# Substitutions in a nanobody modelled against a Streptomyces ATP-binding protein

Target, a Streptomyces ATP-binding protein (possibly a single domain): MTAQTIATRDEGELLLQSRFHAAVLARVRIEVDLHASMTTLTEQRRAHFVLAAHEVMCNAVRHGGGEGTLRLYRSADGVCCQVTDEGPGLSEDMIPRTLPSPDVSNGRGLWLVRELTDRLEIARHAAGTSITFAMGLDAA

Starting nanobody, numbered sequentially along the chain: QVQLVESGGGLVQAGGSLRLSCAASGSISNFLMVGWYRQAPGKQRELVAAITSAGTILYADSVKGRFTLSRDNAKNTVYLQMNSLKPEDTAVYYCNVYGDDDYWGQGTQVTVSS

The predicted pose of the binder on its target:
Amino acid sequence: MTAQTIATRDEGELLLQSRFHAAVLARVRIEVDLHASMTTLTEQRRAHFVLAAHEVMCNAVRHGGGEGTLRLYRSADGVCCQVTDEGPGLSEDMIPRTLPSPDVSNGRGLWLVRELTDRLEIARHAAGTSITFAMGLDAA
Amino acid sequence: QVQLVESGGGLVQAGGSLRLSCAASGSISNFLMVGWYRQAPGKQRELVAAITSAGTILYADSVKGRFTLSRDNAKNTVYLQMNSLKPEDTAVYYCNVYGDDDYWGQGTQVTVSS
């Protein structure tokens, strides 16, 4: 059984695959940032992408069994991050349509990821849940 | 770590104005959203106004047209101009920076008397 991508579409070349848990989130963010810095993303969109990765990993830690796997892909058109966990997960109807109160769990992170990235998808699989987000590259 | 200090709260008559300030003691260059929430006794904190790192400004429906959010990035400061205040605006107002962590100020009381 190969470690083929879980995504249902071709997201391009795999740049990074990292298992994570709470203690290593900062390190994984630095690795994501390093790879994102090699693309044509503007500084601002790169920052959004890195913080989106942080939020999605935090979601997996809080709601996905405490750990997960991050995969980063690069294609001619964009950069894509997929985070997979084996917990009960989320469905897309769990992403708030309006900014939620900070006093409620399922906080503001995924709402902001949807607002600040070009694509956000949540998929449930037999093995767990995947959250995928992407940025189109800047034309320069 | 970022610490946030609110100021400018107080007692004001209905129809009056206040300007809240939130000064950050550290860099807030890596944030997703910065703004103001409020909490009346027995209620959840609710959004008042916020700006995302992409520049989108959000206002609660109850304050649109009366409150204006602004920033001074050079001073790491966020402001909330509150005009046409109503008794239902009475609450503790909290500055919030959401980024690599969720930073909150201690809150400043705003009381609008009828």

All structures and binding outcomes here are computed predictions, with no affinity measurements behind them.

## S53W and A54Q

This CDR2 mutant is strongly disfavored by the calculation relative to the starting design, the initial baseline. Binder Ser53 hydrogen-bonds to target His48 and, through a backbone contact, Gln44, while binder Ala54 grazes these residues and target Leu116. The mutant cannot be placed reliably. Larger side chains may crowd the helix, although their effects are not separated.

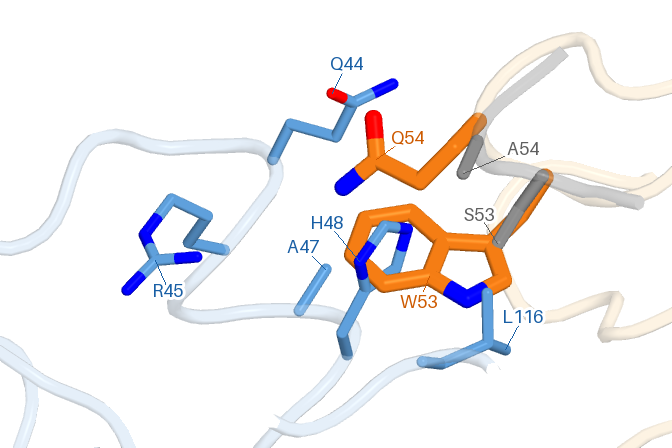
S53W and A54Q overlaid on the earlier pose near target Gln44, His48 and Leu116, with old side chains gray, new ones orange and target residues blue. The close-ups each come from a single predicted structure, whose polar contacts are dashed; the discussion ignores those that don't recur across predictions.

## Y98Q

Predicted affinity decreases sharply with Y98Q in CDR3. Binder Tyr98 hydrogen-bonds to target Glu55 and the Gly109 backbone, and packs against both, as well as Arg108 and Leu112. No dependable pose emerges with glutamine, which is polar but probably cannot replace the ring's packing surface.

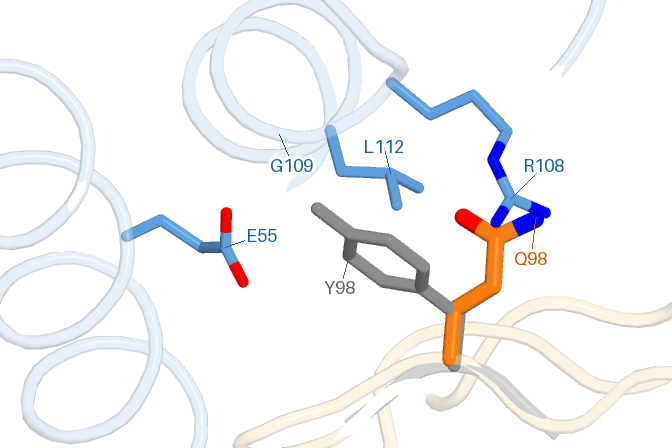
Y98Q overlaid on the earlier pose, with target Glu55, Arg108, Gly109 and Leu112.

## D102Q

D102Q, also in CDR3, is expected to reduce affinity greatly. Binder Asp102 forms a salt bridge with target Arg108, and the neutral glutamine leaves the binding mode uncertain. The negative charge appears to matter.

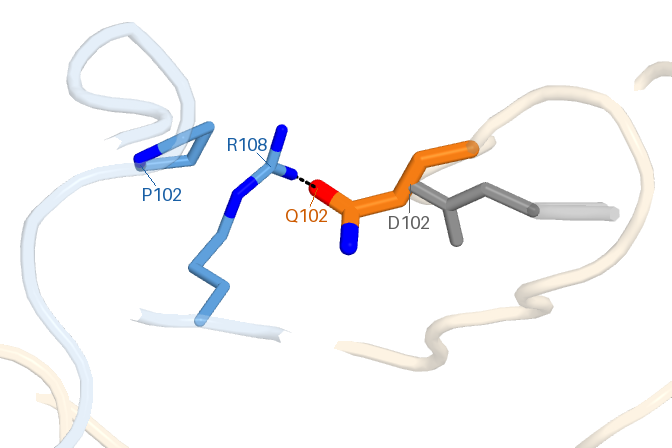
D102Q beside target Pro102 and Arg108.

## L32F and D102E

The calculation disfavors this pair. In CDR1, binder Leu32 packs against target Leu51, Glu55, Leu112 and Leu116, whereas phenylalanine retains only Leu51. Binder Glu102 preserves the Arg108 salt bridge, but hydrogen bonds from binder Asn96 to target Arg108 and from binder Tyr98 to target Gly109 disappear. A rigid ring may fit poorly between the helices, though the longer acid could also contribute.

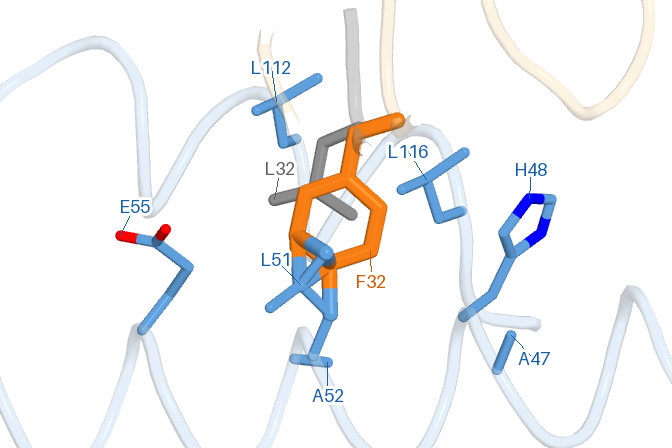
L32F with target Leu51, Glu55, Leu112 and Leu116.

## Y98R

Predicted affinity decreases with Y98R. Arginine could in principle pair with target Glu55, yet no well-defined complex replaces the one supported by binder Tyr98. As with glutamine, the aromatic ring is missing, and a positive charge beside target Arg108 may also be unwelcome.

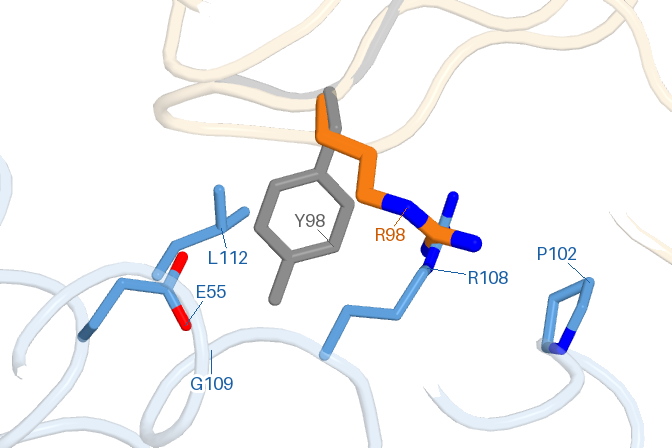
Y98R overlaid on the earlier pose, with target Glu55, Arg108 and Leu112.

## L32Q and A54E

Together these substitutions are expected to reduce affinity substantially. The model finds no reliable placement. Binder Gln32 would put a polar amide among the target leucines that Leu32 contacts, and binder Glu54 adds bulk and charge near target His48 and Leu116. Either could be responsible.

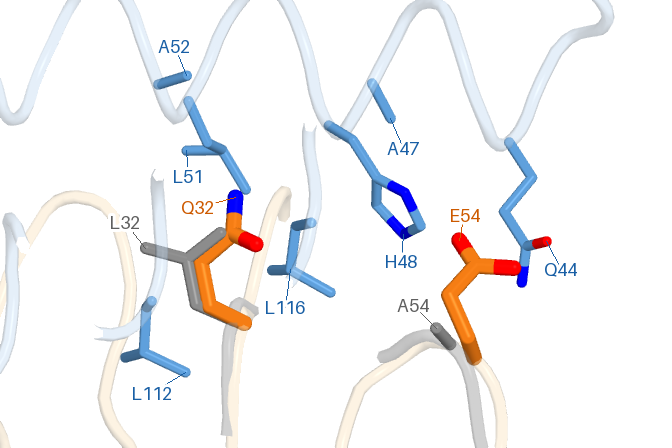
L32Q and A54E overlaid on the earlier pose, with target His48, Leu51, Leu112 and Leu116.

## A54G and G99S

This mutant is favored by the calculation and becomes the baseline. Binder Gly54 still brushes target His48 and Leu116 but no longer Gln44. In CDR3, binder Ser99 keeps glycine's faint contact with target Leu51 and Glu55 but not His54. Binder Arg45 loses its contacts with target Ser101 and Pro102. These changes do not explain the gain, and neither substitution can be credited alone.

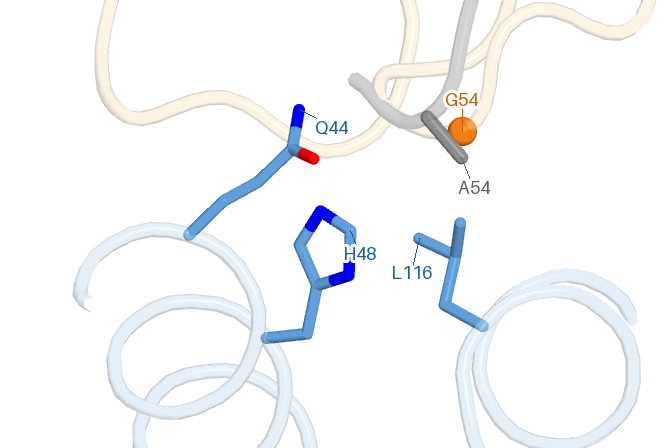
A54G near target Gln44, His48 and Leu116.

## L32M and S53D

Predicted affinity falls steeply for this pair. The nanobody shifts, and its Met32 lies against target Arg29, Leu51 and His54, away from Leu112 and Leu116. Binder Asp53 only grazes target Ala47, giving up serine's hydrogen bonds to Gln44 and His48. New hydrogen bonds from binder Thr52 and Gly54 to those target residues apparently do not compensate.

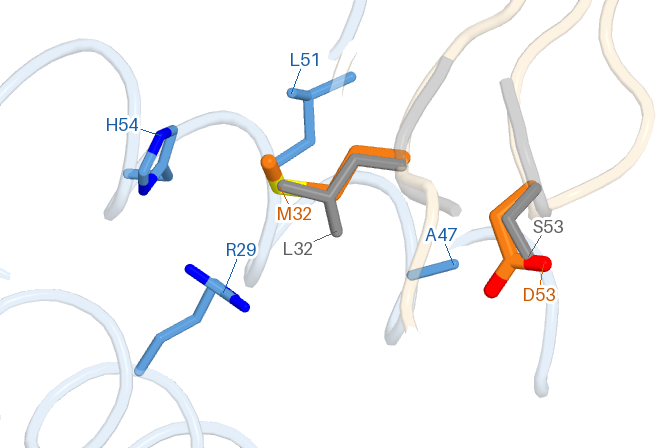
L32M and S53D, with the old binder overlaid on the new pose near target Arg29, Ala47, Leu51 and His54.

## S53D

S53D alone is strongly disfavored by the calculation. Binder Ser53 both packs against and hydrogen-bonds to target His48, and aspartate yields no trustworthy pose. The site probably suits a small neutral hydroxyl better than a carboxylate, so S53D could account for the preceding result.

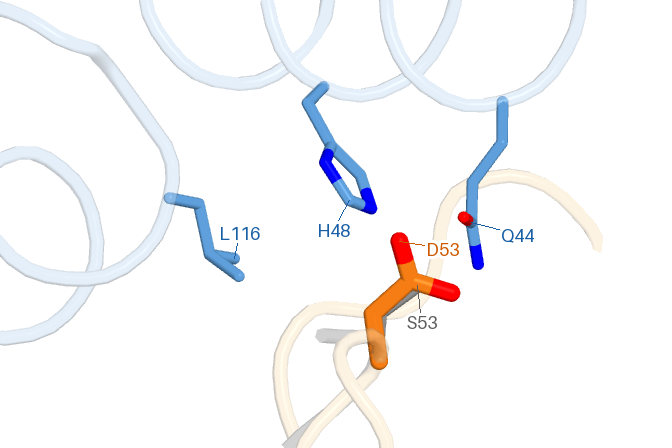
S53D overlaid on the earlier pose, with target Gln44, His48 and Leu116.

## F31Y and S53D

A large reduction in affinity is predicted for this combination. Binder Phe31, in CDR1, skims target Leu51, while tyrosine makes no persistent contact. Binder Asp53 again merely brushes target Ala47, and the displaced nanobody loses the packing of its Leu32 on target Leu112 and Leu116. F31Y does not rescue S53D, and its own effect remains unknown.

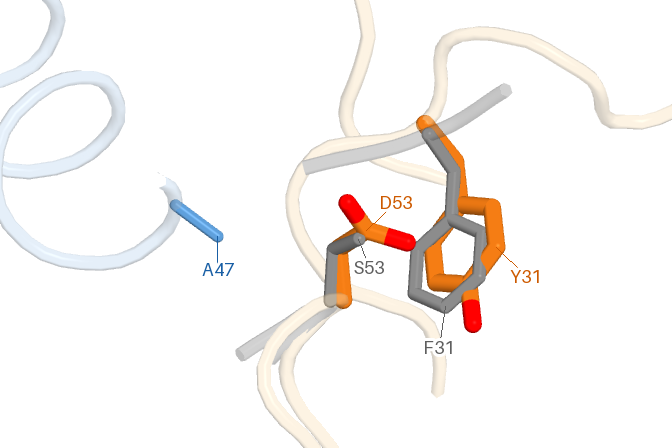
F31Y and S53D, with the old binder overlaid on the new pose near target Ala47.

## L32H and S99N

The calculation heavily disfavors this mutant. Binder His32 keeps target Leu51 but loses Leu112 and Leu116, and binder Asn99 lacks even serine's light contacts. As the pose moves, hydrogen bonds from binder Tyr37 to target Arg108 and binder Ser53 to target Gln44 break. A polar ring plausibly suits the leucine patch poorly, but S99N may share responsibility.

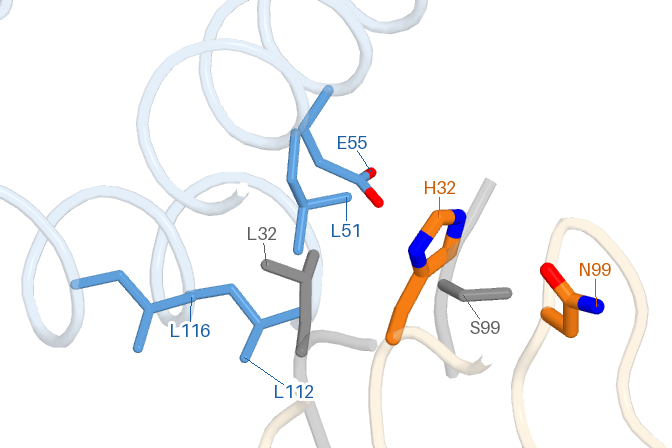
L32H and S99N with target Leu51, Glu55, Leu112 and Leu116.

## D102W

D102W is expected to reduce affinity markedly. Tryptophan removes the salt bridge from binder Asp102 to target Arg108, and the complex is no longer modelled with confidence. Indole can stack on arginine, but here it seems no substitute for charge pairing.

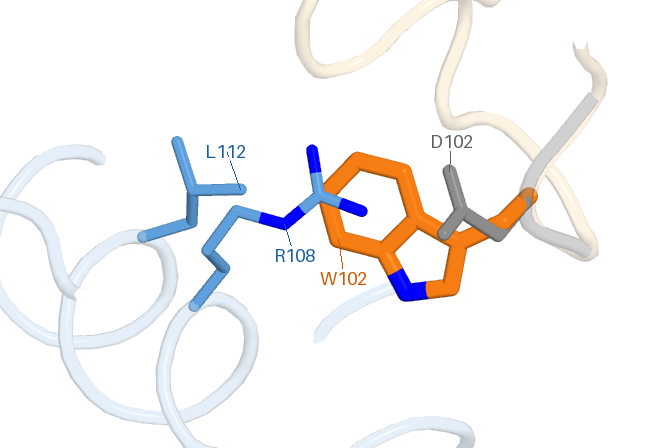
D102W overlaid on the earlier pose, with target Arg108 and Leu112.

## L32M

Predicted affinity increases greatly with L32M alone, which joins A54G and G99S in the baseline. Binder Met32 retains leucine's packing on target Leu51, Leu112 and Leu116 and additionally reaches Val113. Its long, flexible, unbranched side chain probably fills this hydrophobic site more completely.

Contacts with the target loop also rearrange. Binder Met33 trades target Leu99 for Pro102, while binder Tyr37 hydrogen-bonds to the Pro102 backbone and packs against Ser105. This result further implicates aspartate in the earlier L32M and S53D mutant.

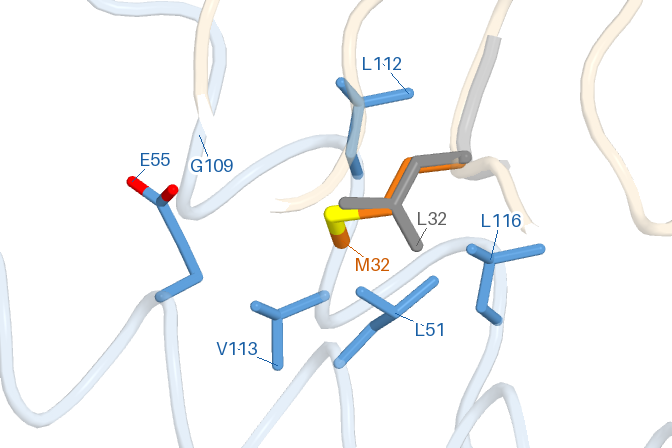
L32M with target Leu51, Leu112, Val113 and Leu116.

## M32V

M32V is strongly disfavored by the calculation, leaving no credible pose. Valine is hydrophobic but short and β-branched, and likely cannot span target Leu51, Leu112, Val113 and Leu116 as binder Met32 does. Reach and shape appear to matter alongside hydrophobicity.

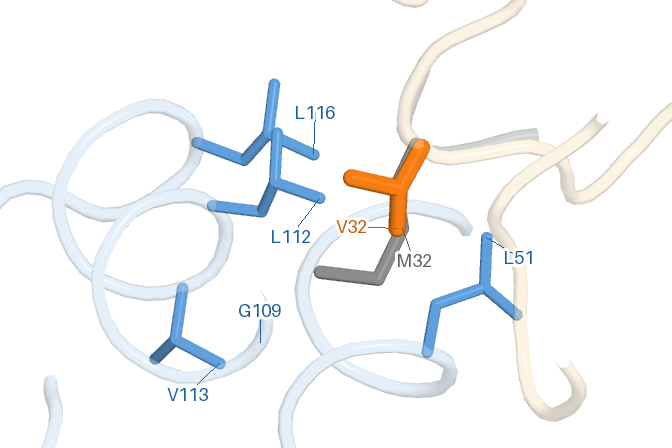
M32V overlaid on the earlier pose, with target Leu51, Leu112, Val113 and Leu116.

## S53N and T56K

These CDR2 substitutions are expected to reduce affinity considerably. Binder Asn53 loses serine's hydrogen bonds and just skims target Ala47. Binder Thr56 hydrogen-bonds to target Glu115, whereas lysine bonds to that residue's backbone and packs against His48. The shifted pose pulls binder Met32 off target Leu112, Val113 and Leu116. Asparagine's resemblance to aspartate suggests a size limit at position 53, although T56K is not tested separately.

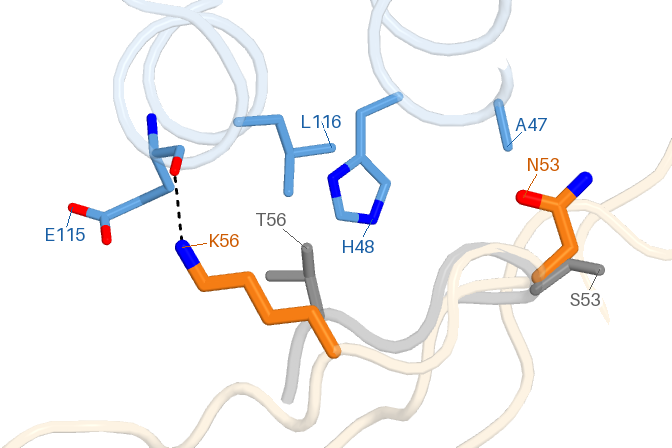
S53N and T56K, with the old binder overlaid on the new pose near target Ala47, His48 and Glu115.

## S99P and D102G

Predicted affinity drops sharply, and the nanobody adopts a different pose. Binder Pro99 packs against target His54, replacing serine's slight contact with Leu51, while binder Gly102 has no lasting partner. Losing the salt bridge to target Arg108 is a likely cause, though both substitutions could also reshape CDR3.

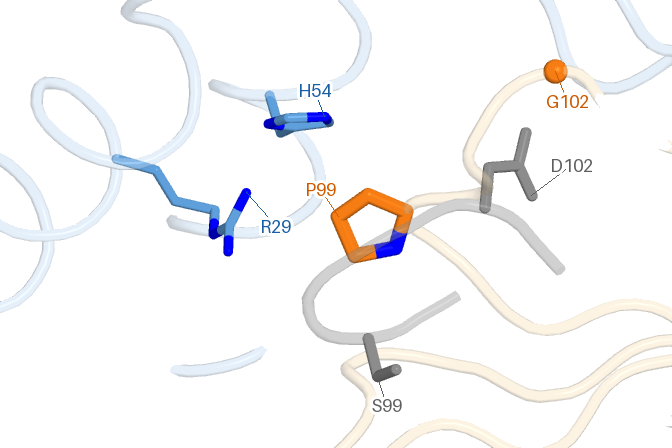
S99P and D102G, with the old binder overlaid on the new pose near target Arg29 and His54.

## N30Y

N30Y in CDR1 leaves predicted affinity essentially unchanged and is not carried forward. Binder Asn30 lightly contacts target Ala47 and Leu51, and tyrosine packs against both. The position seems to tolerate a ring, but the added contact brings no clear benefit.

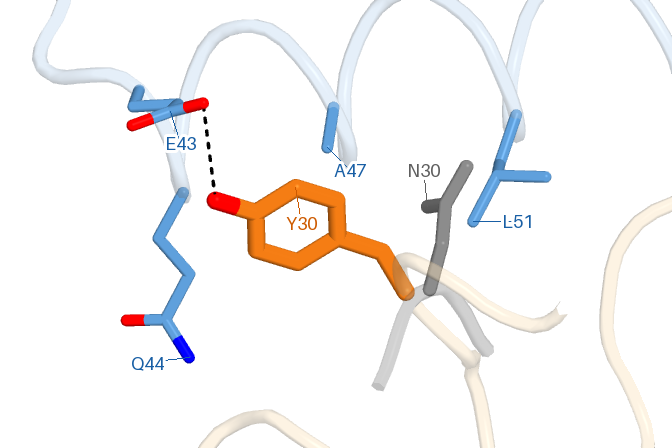
N30Y near target Ala47 and Leu51.

## Y98W and S99T

This CDR3 pair is strongly disfavored by the calculation and gives no reliable binding mode. Tryptophan is aromatic but bulkier than binder Tyr98, and lacks the hydroxyl available to bond with target Glu55. That may explain the result, although branching at binder Thr99, where serine grazes target Leu51, could contribute.

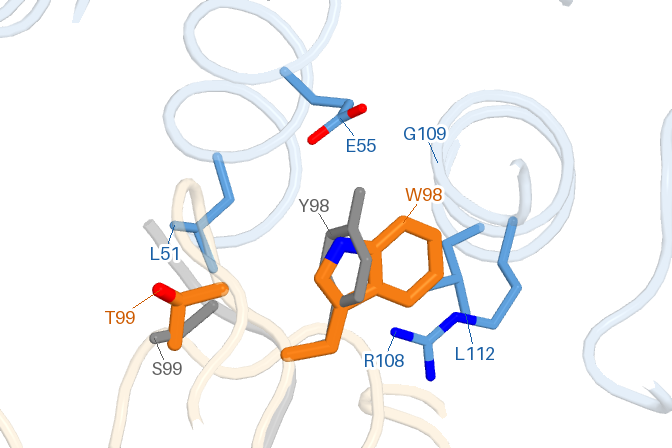
Y98W and S99T overlaid on the earlier pose, with target Leu51, Glu55, Arg108 and Leu112.

## Resulting design and target preferences

The best design carries L32M, A54G and G99S. Its interface is modelled with confidence, and its predicted affinity is far higher than that of the starting nanobody.

Final sequence: QVQLVESGGGLVQAGGSLRLSCAASGSISNFMMVGWYRQAPGKQRELVAAITSGGTILYADSVKGRFTLSRDNAKNTVYLQMNSLKPEDTAVYYCNVYSDDDYWGQGTQVTVSS

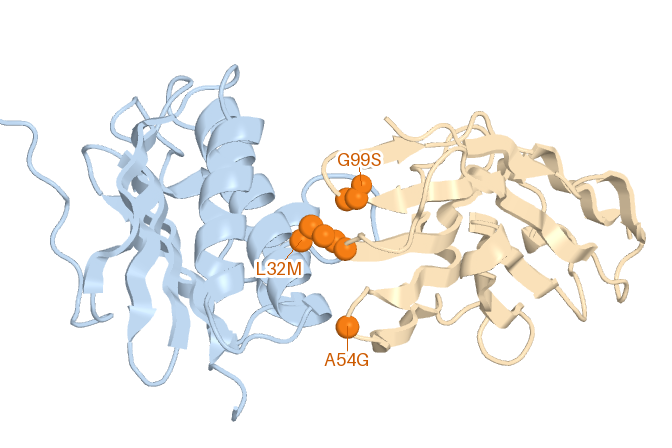
The final complex, with the target pale blue, the binder pale orange and side chains differing from the start as orange spheres.

The predictions favor a long, flexible hydrophobic side chain at binder position 32, with methionine bridging target Leu51, Leu112, Val113 and Leu116. They also favor serine at 53 for target Gln44 and His48, tyrosine at 98 for target Glu55, Arg108 and Leu112, and an acid at 102, preferably aspartate, for target Arg108. Glycine at 54 and serine at 99 are favored as a pair.

Other modelled contacts support these positions, though their individual value is untested. Binder Tyr37 and Asn96 hydrogen-bond to target Arg108, and binder Thr52 and Thr56 to target Glu115. Binder Met33 and framework residues Tyr37, Arg45, Leu47 and Trp104 meet the target loop from Pro102 to Ser105.

The calculations argue against shortening binder residue 32, enlarging or charging residue 53, replacing Tyr98 and removing the charge at 102. Rings or polar groups at 32 also appear unsuitable, although they are tested only alongside other substitutions.